Side-chain changes in a minibinder against a bacterial YlxP-like protein

The target, a YlxP-like protein from bacteria: MKNNTCIIGSLVFEIEIPDAFSLKEKRRVLNSLKTKIKNKFNVSISEIGEKDIWNRSVLAVVTVSDSRNFVDEILQKVVNFFENFAYINILSIREEIL

The starting design, a minibinder of 84 residues: MEVVEMPIKRRDPEAVLRALDLLEVEGVKEVKLVASPTSILYLWLEERGGQEFVYIRSNRGTKVRILLDRPEEIVEAVSELLAR

Computed backbone of the complex, before any changes:
């Protein structure tokens, strides 16, 4: 059987939401961000940490392709989107391509 | 611009803090942390959106950026990357 190329790219963002003063406000910002990311890019996105903290979040984004260059391009575009999204500050980003 | 190489142990907060100090020295572009011949991290600073970040790249393909004013997180990230 022929092996197929499977390139997995991931991003983990730690972010701050400085104008959120409740979990409800945080969820409104995160839902907007997640919806826009999913509509614009072929990726999966989920909050994976700091769920109990109204002004912080850890978000994971994952994509898959048979092309390393395409994965690189998508990850960079997602990072640029986060950098330009109002209401959040990026505290850290971890990027891996498997 | 200068690349400074220094040794580091897998859990070595003092070496990480020294590396951060070196990155702020004028003329230093990059600090290369060498834990072994096959375990190397490359650190440099970049400004993005008015904030200064430490970038950490492993020789194994992982890349991280962390705000420079969060040294405890930088120490933790270095330790994690060296443990992999």
């Amino acid at each position: 059987m022929k092996n197929n190329t499977c390139i997995i790219g991931s991003l983990v963002f730690e972010i701050e939401i400085p104008d959120a003063f409740s979990l409800k406000e945080k969820r409104r910002v995160l839902n907007s961000l997640k919806t826009k990311i999913k509509n614009k890019f072929n990726v999966s996105i989920s909050e994976i940490g700091e769920k109990d903290i109204w002004n912080r979040s850890v978000l994971a984004v994952v994509t898959v392709s048979d092309s390393r260059n395409f994965v690189d391009e998508i990850l960079q575009k997602v990072v640029n989107f986060f950098e330009n999204f109002a209401y959040i500050n990026i505290l850290s980003i971890r990027e891996e391509i498997l | 611009m200068e690349v400074v190489e220094m040794p580091i142990k897998r859990r070595d907060p003092e070496a990480v803090l020294r590396a951060l100090d070196l990155l702020e020295v004028e003329g230093v572009k990059e600090v290369k942390l060498v834990a072994s011949p096959t375990s190397i991290l490359y650190l440099w600073l970049e400004e993005r959106g008015g904030q200064e970040f430490v970038y950490i790249r492993s020789n194994r393909g992982t890349k991280v950026r962390i705000l420079l004013d969060r040294p405890e997180e930088i120490v933790e990230a270095v330790s994690e990357l060296l443990a992999r």

Nothing was measured in the laboratory: every structure and every outcome described here was a computed prediction.

The site lay along a target strand running from Ile90 to Glu96. In the starting model, the binder's fifth strand paired with it, forming backbone hydrogen bonds from binder Lys63, Arg65 and Leu67 to target Glu95, Ile93 and Leu91, respectively. The alternating binder residues Thr62, Val64 and Ile66 rested against target Glu96, Arg94 and Ser92.

Charged side chains surrounded this pairing. Binder Arg48 and Arg65 formed salt bridges with Glu83 on a target helix, while binder Arg70, Glu80 and Arg84 paired with target Glu14, Arg94 and Glu96. A script chose the changes, and each design was built from and compared with the current lead, initially the starting design.

Design 1. The changes K63R and R65H, both in the binder's pairing strand, gave a large predicted loss. Lys63 had bonded to target Glu95 through its backbone, while Arg65 had both paired with target Ile93 and reached target Glu83. Histidine is shorter than arginine and usually uncharged, so it may have been a poor partner for the glutamate. However, the binder could no longer be placed reliably, and the two effects could not be separated. Neither change was kept.

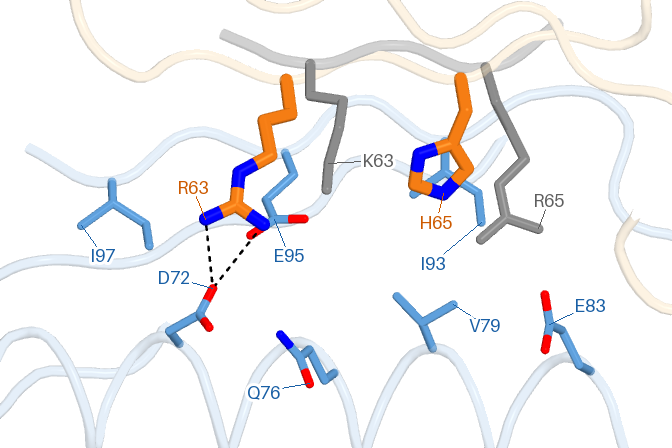
R65H and K63R near target Glu83, Ile93 and Glu95, with old side chains in gray, new ones in orange and target residues in blue. Each close-up shows one of several predicted models, with close polar atoms joined by dashes; only those that persist from model to model count as bonds in the text.

Design 2. R65A with R70K was predicted to be neutral. Binder Ala65 kept the backbone bond to target Ile93 but gave up the salt bridge to Glu83. In the loop after the pairing strand, Lys70 did not maintain arginine's contacts with target Glu14 and Leu91, and binder Ile66 and Leu67 also lost contacts. New hydrogen bonds from binder Arg48, Gly49 and Gly61 to target Asn80, Glu83 and Ile97 may have compensated. The starting design remained the current lead.

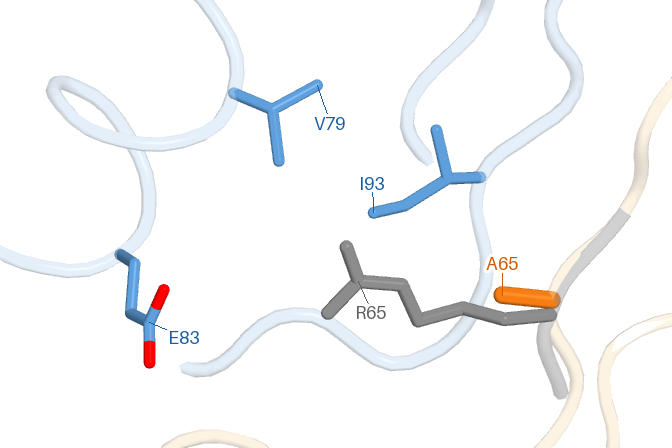
R65A beside target Val79, Glu83 and Ile93.

Design 3. The combination of R48N, Q51L and V64W underperformed in silico and was dropped. Arg48, on the binder's third strand, had formed a salt bridge with target Glu83; Gln51, on the fourth, had only grazed target Ile90; and Val64 had leaned on target Arg94. No dependable model of the new complex emerged. Loss of the charge at position 48 and crowding by tryptophan were both plausible causes.

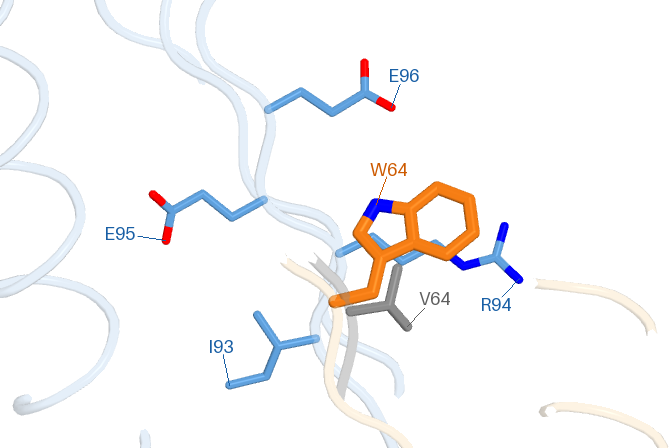
V64W alongside target Ile93, Arg94, Glu95 and Glu96.

Design 4. The single change L67F was predicted to be deleterious. Binder Leu67 had met target Leu91 through both a backbone hydrogen bond and nonpolar packing, whereas with phenylalanine the binder's position became uncertain. Both side chains are hydrophobic, which suggested a problem of shape: a rigid ring may not have fitted where the strands had to lie close. Leucine was retained.

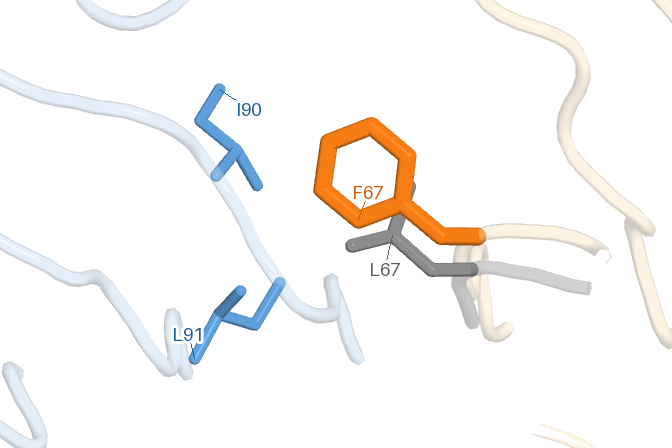
L67F next to target Ile90 and Leu91.

Design 5. Together, R48G, R65H and R84S produced a large predicted loss. These changes removed both binder arginines that had paired with target Glu83, along with the terminal arginine that had paired with target Glu96. Poorer charge complementarity was a reasonable inference, and glycine could also have loosened the third strand, but the complex was too uncertain for new contacts to be read. The current lead stood.

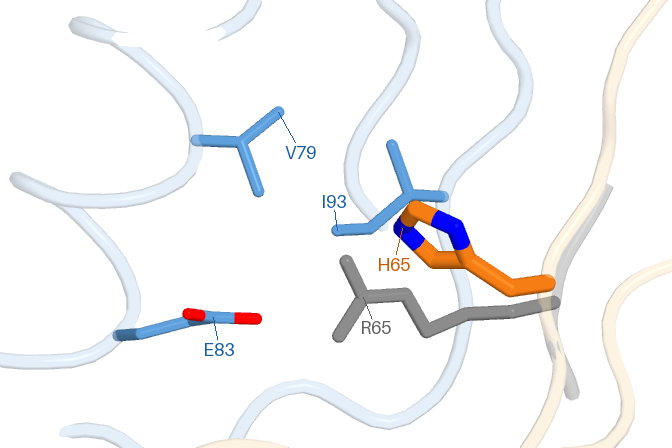
R65H with target Val79, Glu83 and Ile93.

Design 6. V64W, L67Y and E73N were jointly predicted to be deleterious and were discarded. Aromatic rings replaced the binder's aliphatic contacts with target Arg94 and Leu91, and no reliable arrangement of the two proteins was found. Asn73, in the binder's second helix, removed a negative charge near target Glu14. Any benefit from that was presumably outweighed by bulk in the pairing strand, consistent with designs 3 and 4.

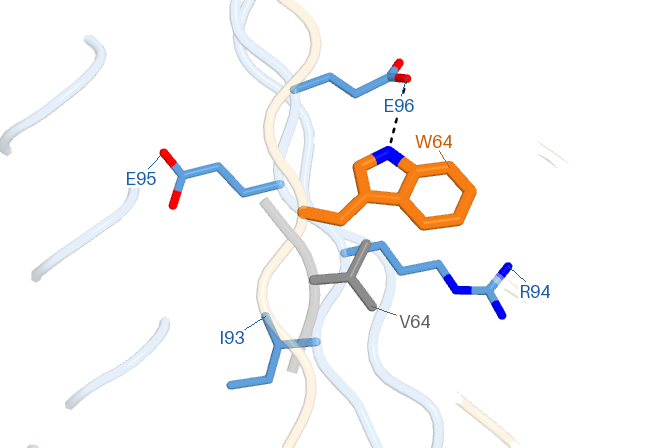
V64W and the target segment from Ile93 to Glu96.

Design 7. The pair V64F and I66Y underperformed by a wide margin in silico. Binder Val64 and Ile66 had projected from the same face of the strand, toward target Arg94 and Ser92. Both are branched at the beta carbon, a shape that favors strands, and adjacent rings may have crowded that face. With no trustworthy structure to inspect, this remained an inference. Both original residues stayed.

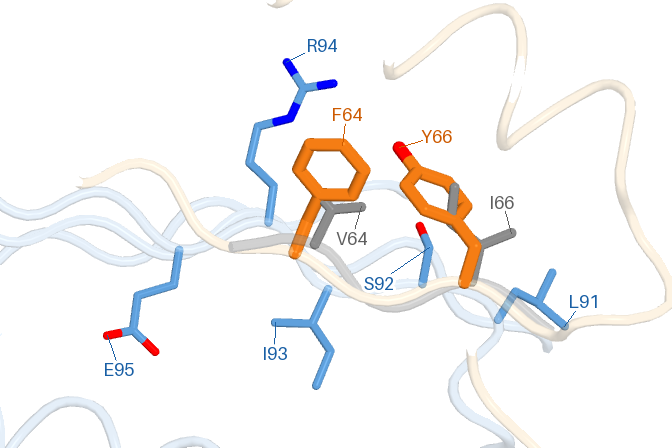
V64F and I66Y opposite target Ser92, Ile93 and Arg94.

Design 8. E80D, in the binder's second helix, was predicted to be neutral. Glu80 had formed a salt bridge with target Arg94, which the shorter aspartate scarcely reached. The close pairing therefore seemed dispensable, as exposed salt bridges often are, although the need for a negative charge there went untested. The change was not adopted.

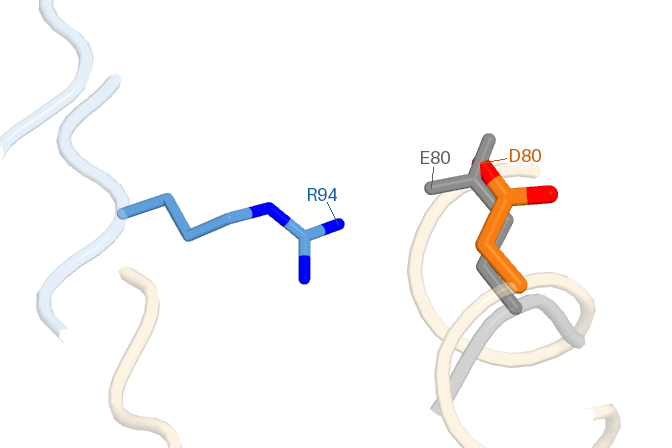
E80D near target Arg94.

Design 9. V64I gave a predicted gain. Binder Ile64 lay against target Arg94 just as valine had, so no new partner accounted for the result. Isoleucine keeps the beta branch and adds one carbon, and it may have covered the aliphatic stem of the arginine more fully without the bulk of the rings tried earlier. This design became the current lead.

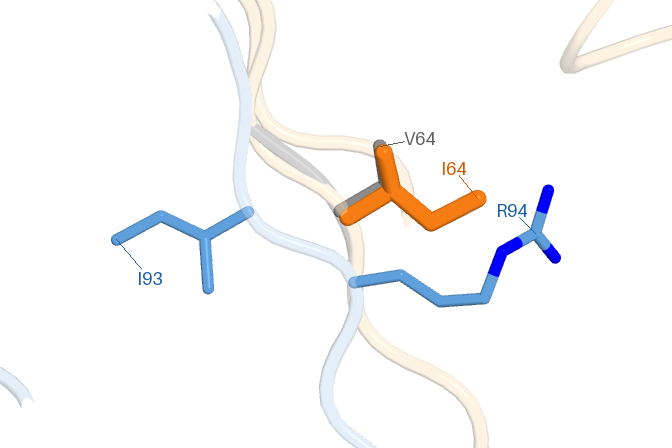
V64I beside target Ile93 and Arg94.

Design 10. G61E and T62R, at the start of the binder's pairing strand, brought a predicted loss. Where glycine had made only glancing contacts, Glu61 formed a salt bridge with target Arg68 and a backbone bond with target Ile97. Binder Lys63 also gained a salt bridge to target Glu95. Arg62 still touched target Glu96 but lacked threonine's hydrogen bond to it. That bond may have mattered, though the contacts as a whole did not explain the loss. Both changes were set aside.

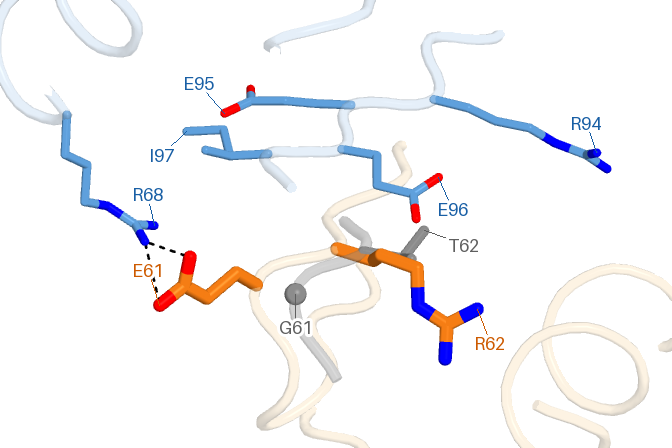
G61E and T62R among target Arg68, Glu95, Glu96 and Ile97.

Design 11. On its own, R65M was predicted to be deleterious. Binder Met65 preserved the backbone bond and packing with target Ile93 but could not form the salt bridge to Glu83, and added contacts from binder Arg48 to target Asn80 and Glu83 did not make up the difference. The charge thus appeared useful in this setting, although design 2 had tolerated its removal alongside a second change and a shifted set of hydrogen bonds. Arg65 was kept.

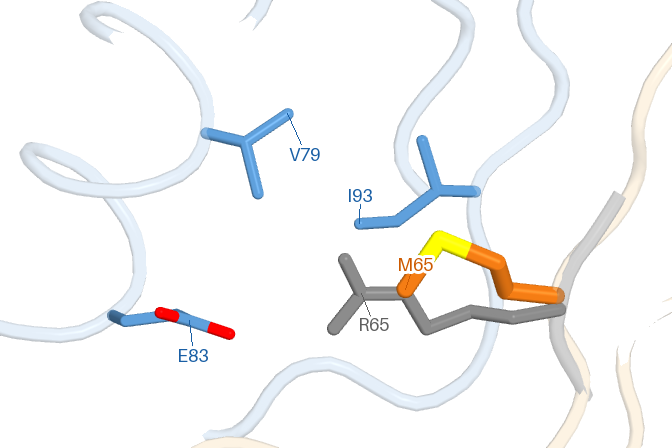
R65M near target Val79, Glu83 and Ile93.

Design 12. With G49Q and E73A, the binder outperformed the current lead in silico. Gln49 extended from a loop to brush target Glu83 and Asn84, where glycine had made no lasting contact. Ala73 did not engage the target, but it removed the carboxylate that had sat near target Glu14. Relief of that repulsion, the light loop contact or both could have been responsible. Both changes were carried forward with V64I.

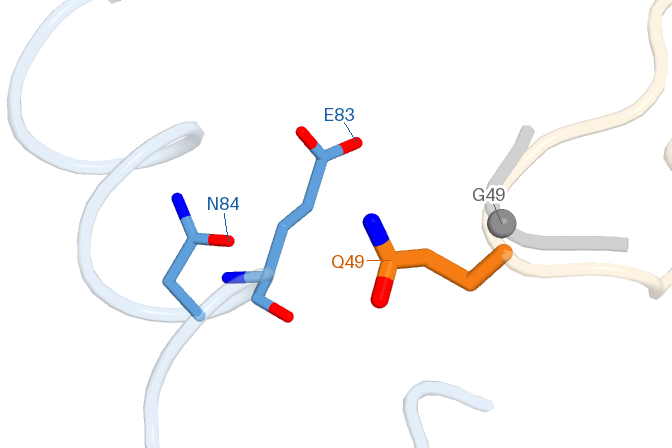
G49Q beside target Glu83 and Asn84.

Design 13. R70P caused a large predicted loss and was rejected. Despite lying near the positive target Arg56, binder Arg70 had formed a salt bridge with target Glu14, rested on target Leu91 and hydrogen-bonded to its backbone. Proline did none of this, and new contacts at binder Gln49 and Lys63 did not compensate. Since lysine had also lost contact in the neutral design 2, the removal of positive charge or proline's constraint on the loop may have added to the cost.

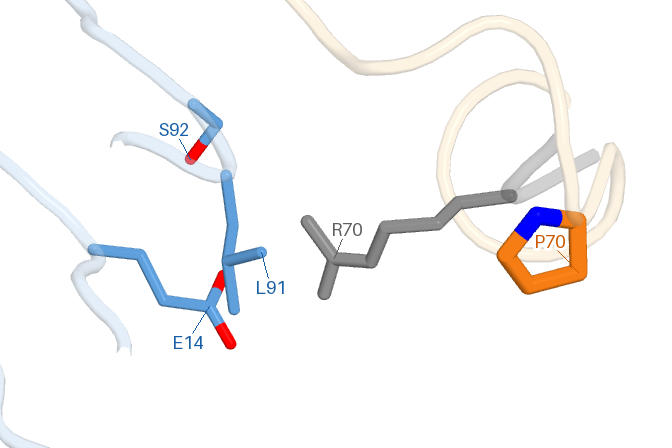
R70P with target Glu14, Leu91 and Ser92.

Design 14. K63L combined with I66T underperformed in silico. Binder Leu63 kept the backbone bond to target Glu95, while Thr66 stayed against target Ser92 and added a hydrogen bond to the backbone of Leu91. The contacts offered no clear explanation, although the smaller, more polar threonine may have filled the space less well than isoleucine. The current lead was unchanged.

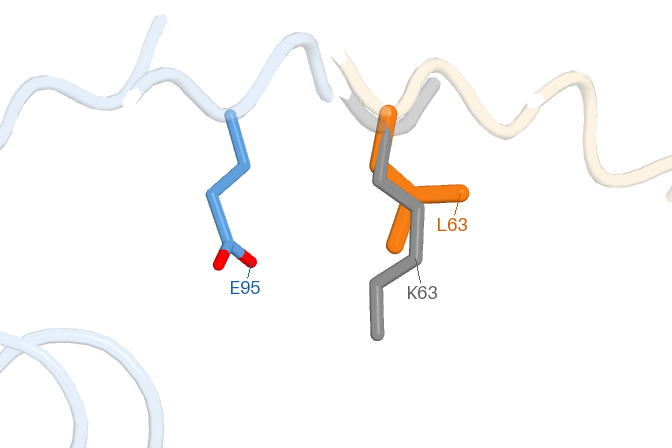
K63L opposite target Glu95.

Design 15. F53W, I64M and R70S were together predicted to be strongly deleterious. On the binder's fourth strand, Trp53 settled against target Ile90 and Leu91, which phenylalanine had only skimmed, and Met64 still lay on target Arg94. Ser70, however, lost arginine's charge and its contacts with target Glu14 and Leu91. The parallel with design 13 pointed to position 70, but the larger ring and the loss of beta branching at position 64 could also have contributed. None was retained.

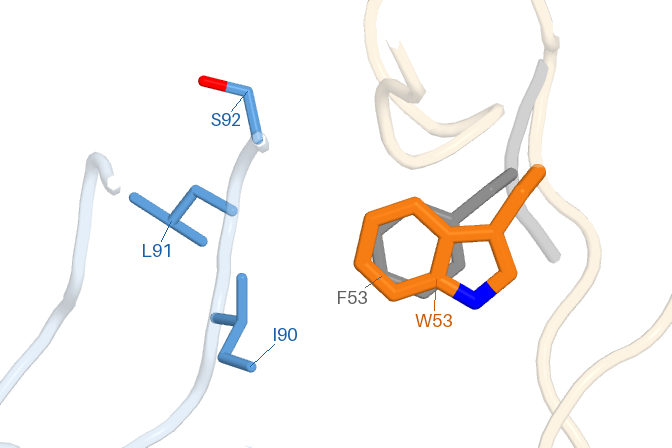
F53W near target Ile90, Leu91 and Ser92.

Design 16. The predicted effect of K63L with S79D was neutral, and the pair was not adopted. Binder position 79, in the second helix, had no stable contact with the target as either serine or aspartate. Leu63 again preserved the bond to target Glu95, as a backbone interaction allows. This apparent tolerance made I66T the likelier source of the loss in design 14.

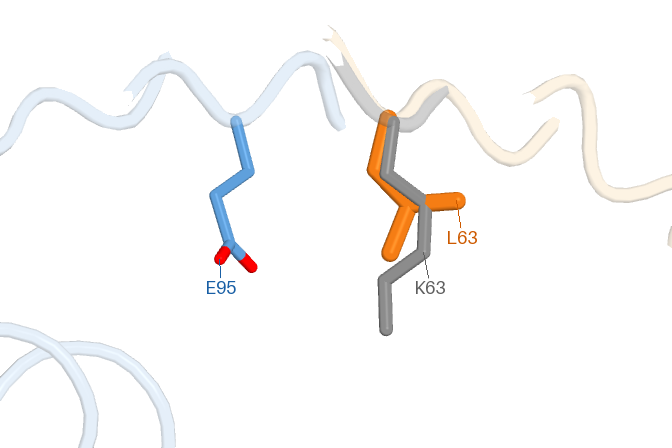
K63L next to target Glu95.

Design 17. Y55F, K63L and R84Q yielded a predicted gain. Binder position 55, on the fourth strand, made no persistent target contact before or after, and Leu63 kept the backbone bond to target Glu95. Gln84 gave up the salt bridge to target Glu96 but also removed a positive charge near target Arg94, leaving only faint contact with either. That trade may have been favorable, or Phe55 may have helped the binder's own packing; no design isolated either effect. All three changes entered the current lead.

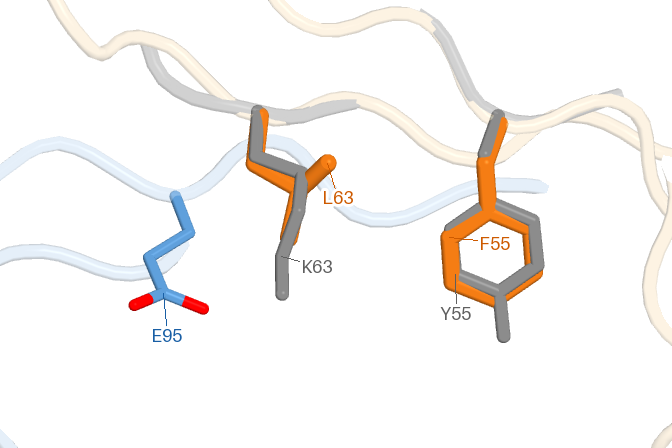
K63L and Y55F shown with target Glu95.

Design 18. D21R and T38S made no appreciable difference in silico. Position 21 lay in the binder's first helix and position 38 in a loop, and neither engaged the target before or after the change. Even a charge reversal was tolerated, presumably because it lay away from the site. Neither change was kept.

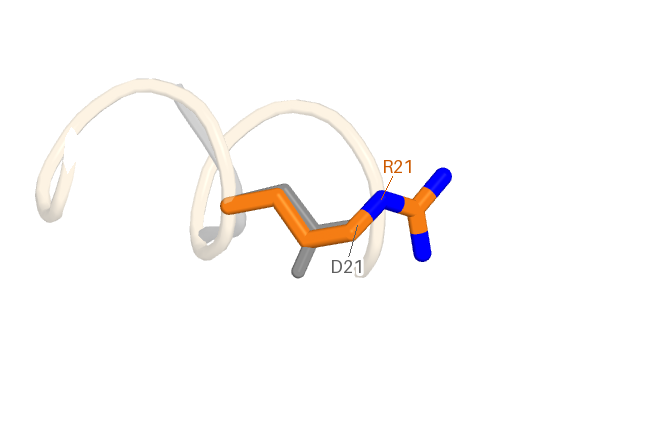
D21R, with no target residue near enough to be drawn.

The best design overall was design 17, which carried G49Q, Y55F, K63L, V64I, E73A and R84Q. It represented a large predicted gain over the starting design, and its interface was modelled with confidence.

Its sequence: MEVVEMPIKRRDPEAVLRALDLLEVEGVKEVKLVASPTSILYLWLEERQGQEFVFIRSNRGTLIRILLDRPEAIVEAVSELLAQ

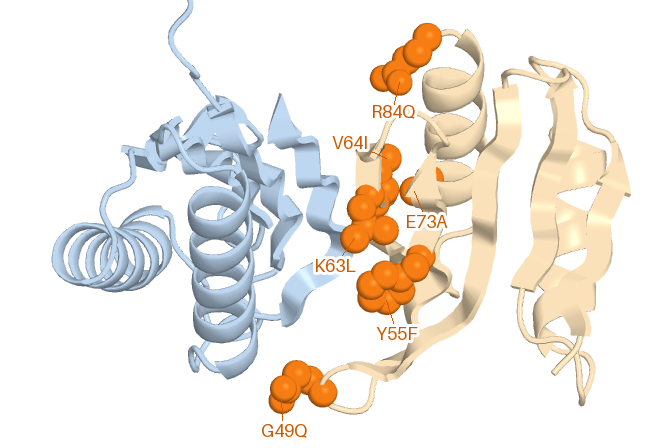
The whole final complex, with the target in pale blue, the binder in pale orange and the side chains that differ from the start as orange spheres.

Against this target, the predictions favored a binder strand whose backbone at positions 63, 65 and 67 paired with target Glu95, Ile93 and Leu91. Its packing positions preferred medium-sized aliphatic side chains: Ile64 against target Arg94, Ile66 against target Ser92 and Leu67 against target Leu91, with Phe53 covering target Ile90 nearby. Binder Thr62 supplied a hydrogen bond to target Glu96, while position 63 accepted lysine or leucine. Around the strand, the favored designs kept Arg48 and Arg65 facing target Glu83, and Arg70 reaching target Glu14 and Leu91. Either acidic residue served at binder position 80.

The predictions also favored glutamine at binder position 49 and uncharged residues at 73 and 84, where the original side chains had approached like charges on the target, though these preferences rested on combined changes. They disfavored an aromatic ring at 67, methionine at 65 and proline at 70. With less certainty, they also argued against rings at 64 or 66, threonine at 66, histidine at 65, serine at 70 and replacement of Arg48 or Thr62. Added contacts alone did not ensure a predicted gain; the designs that improved kept the strand pairing and the arginines at 48, 65 and 70 while adjusting size and charge around them.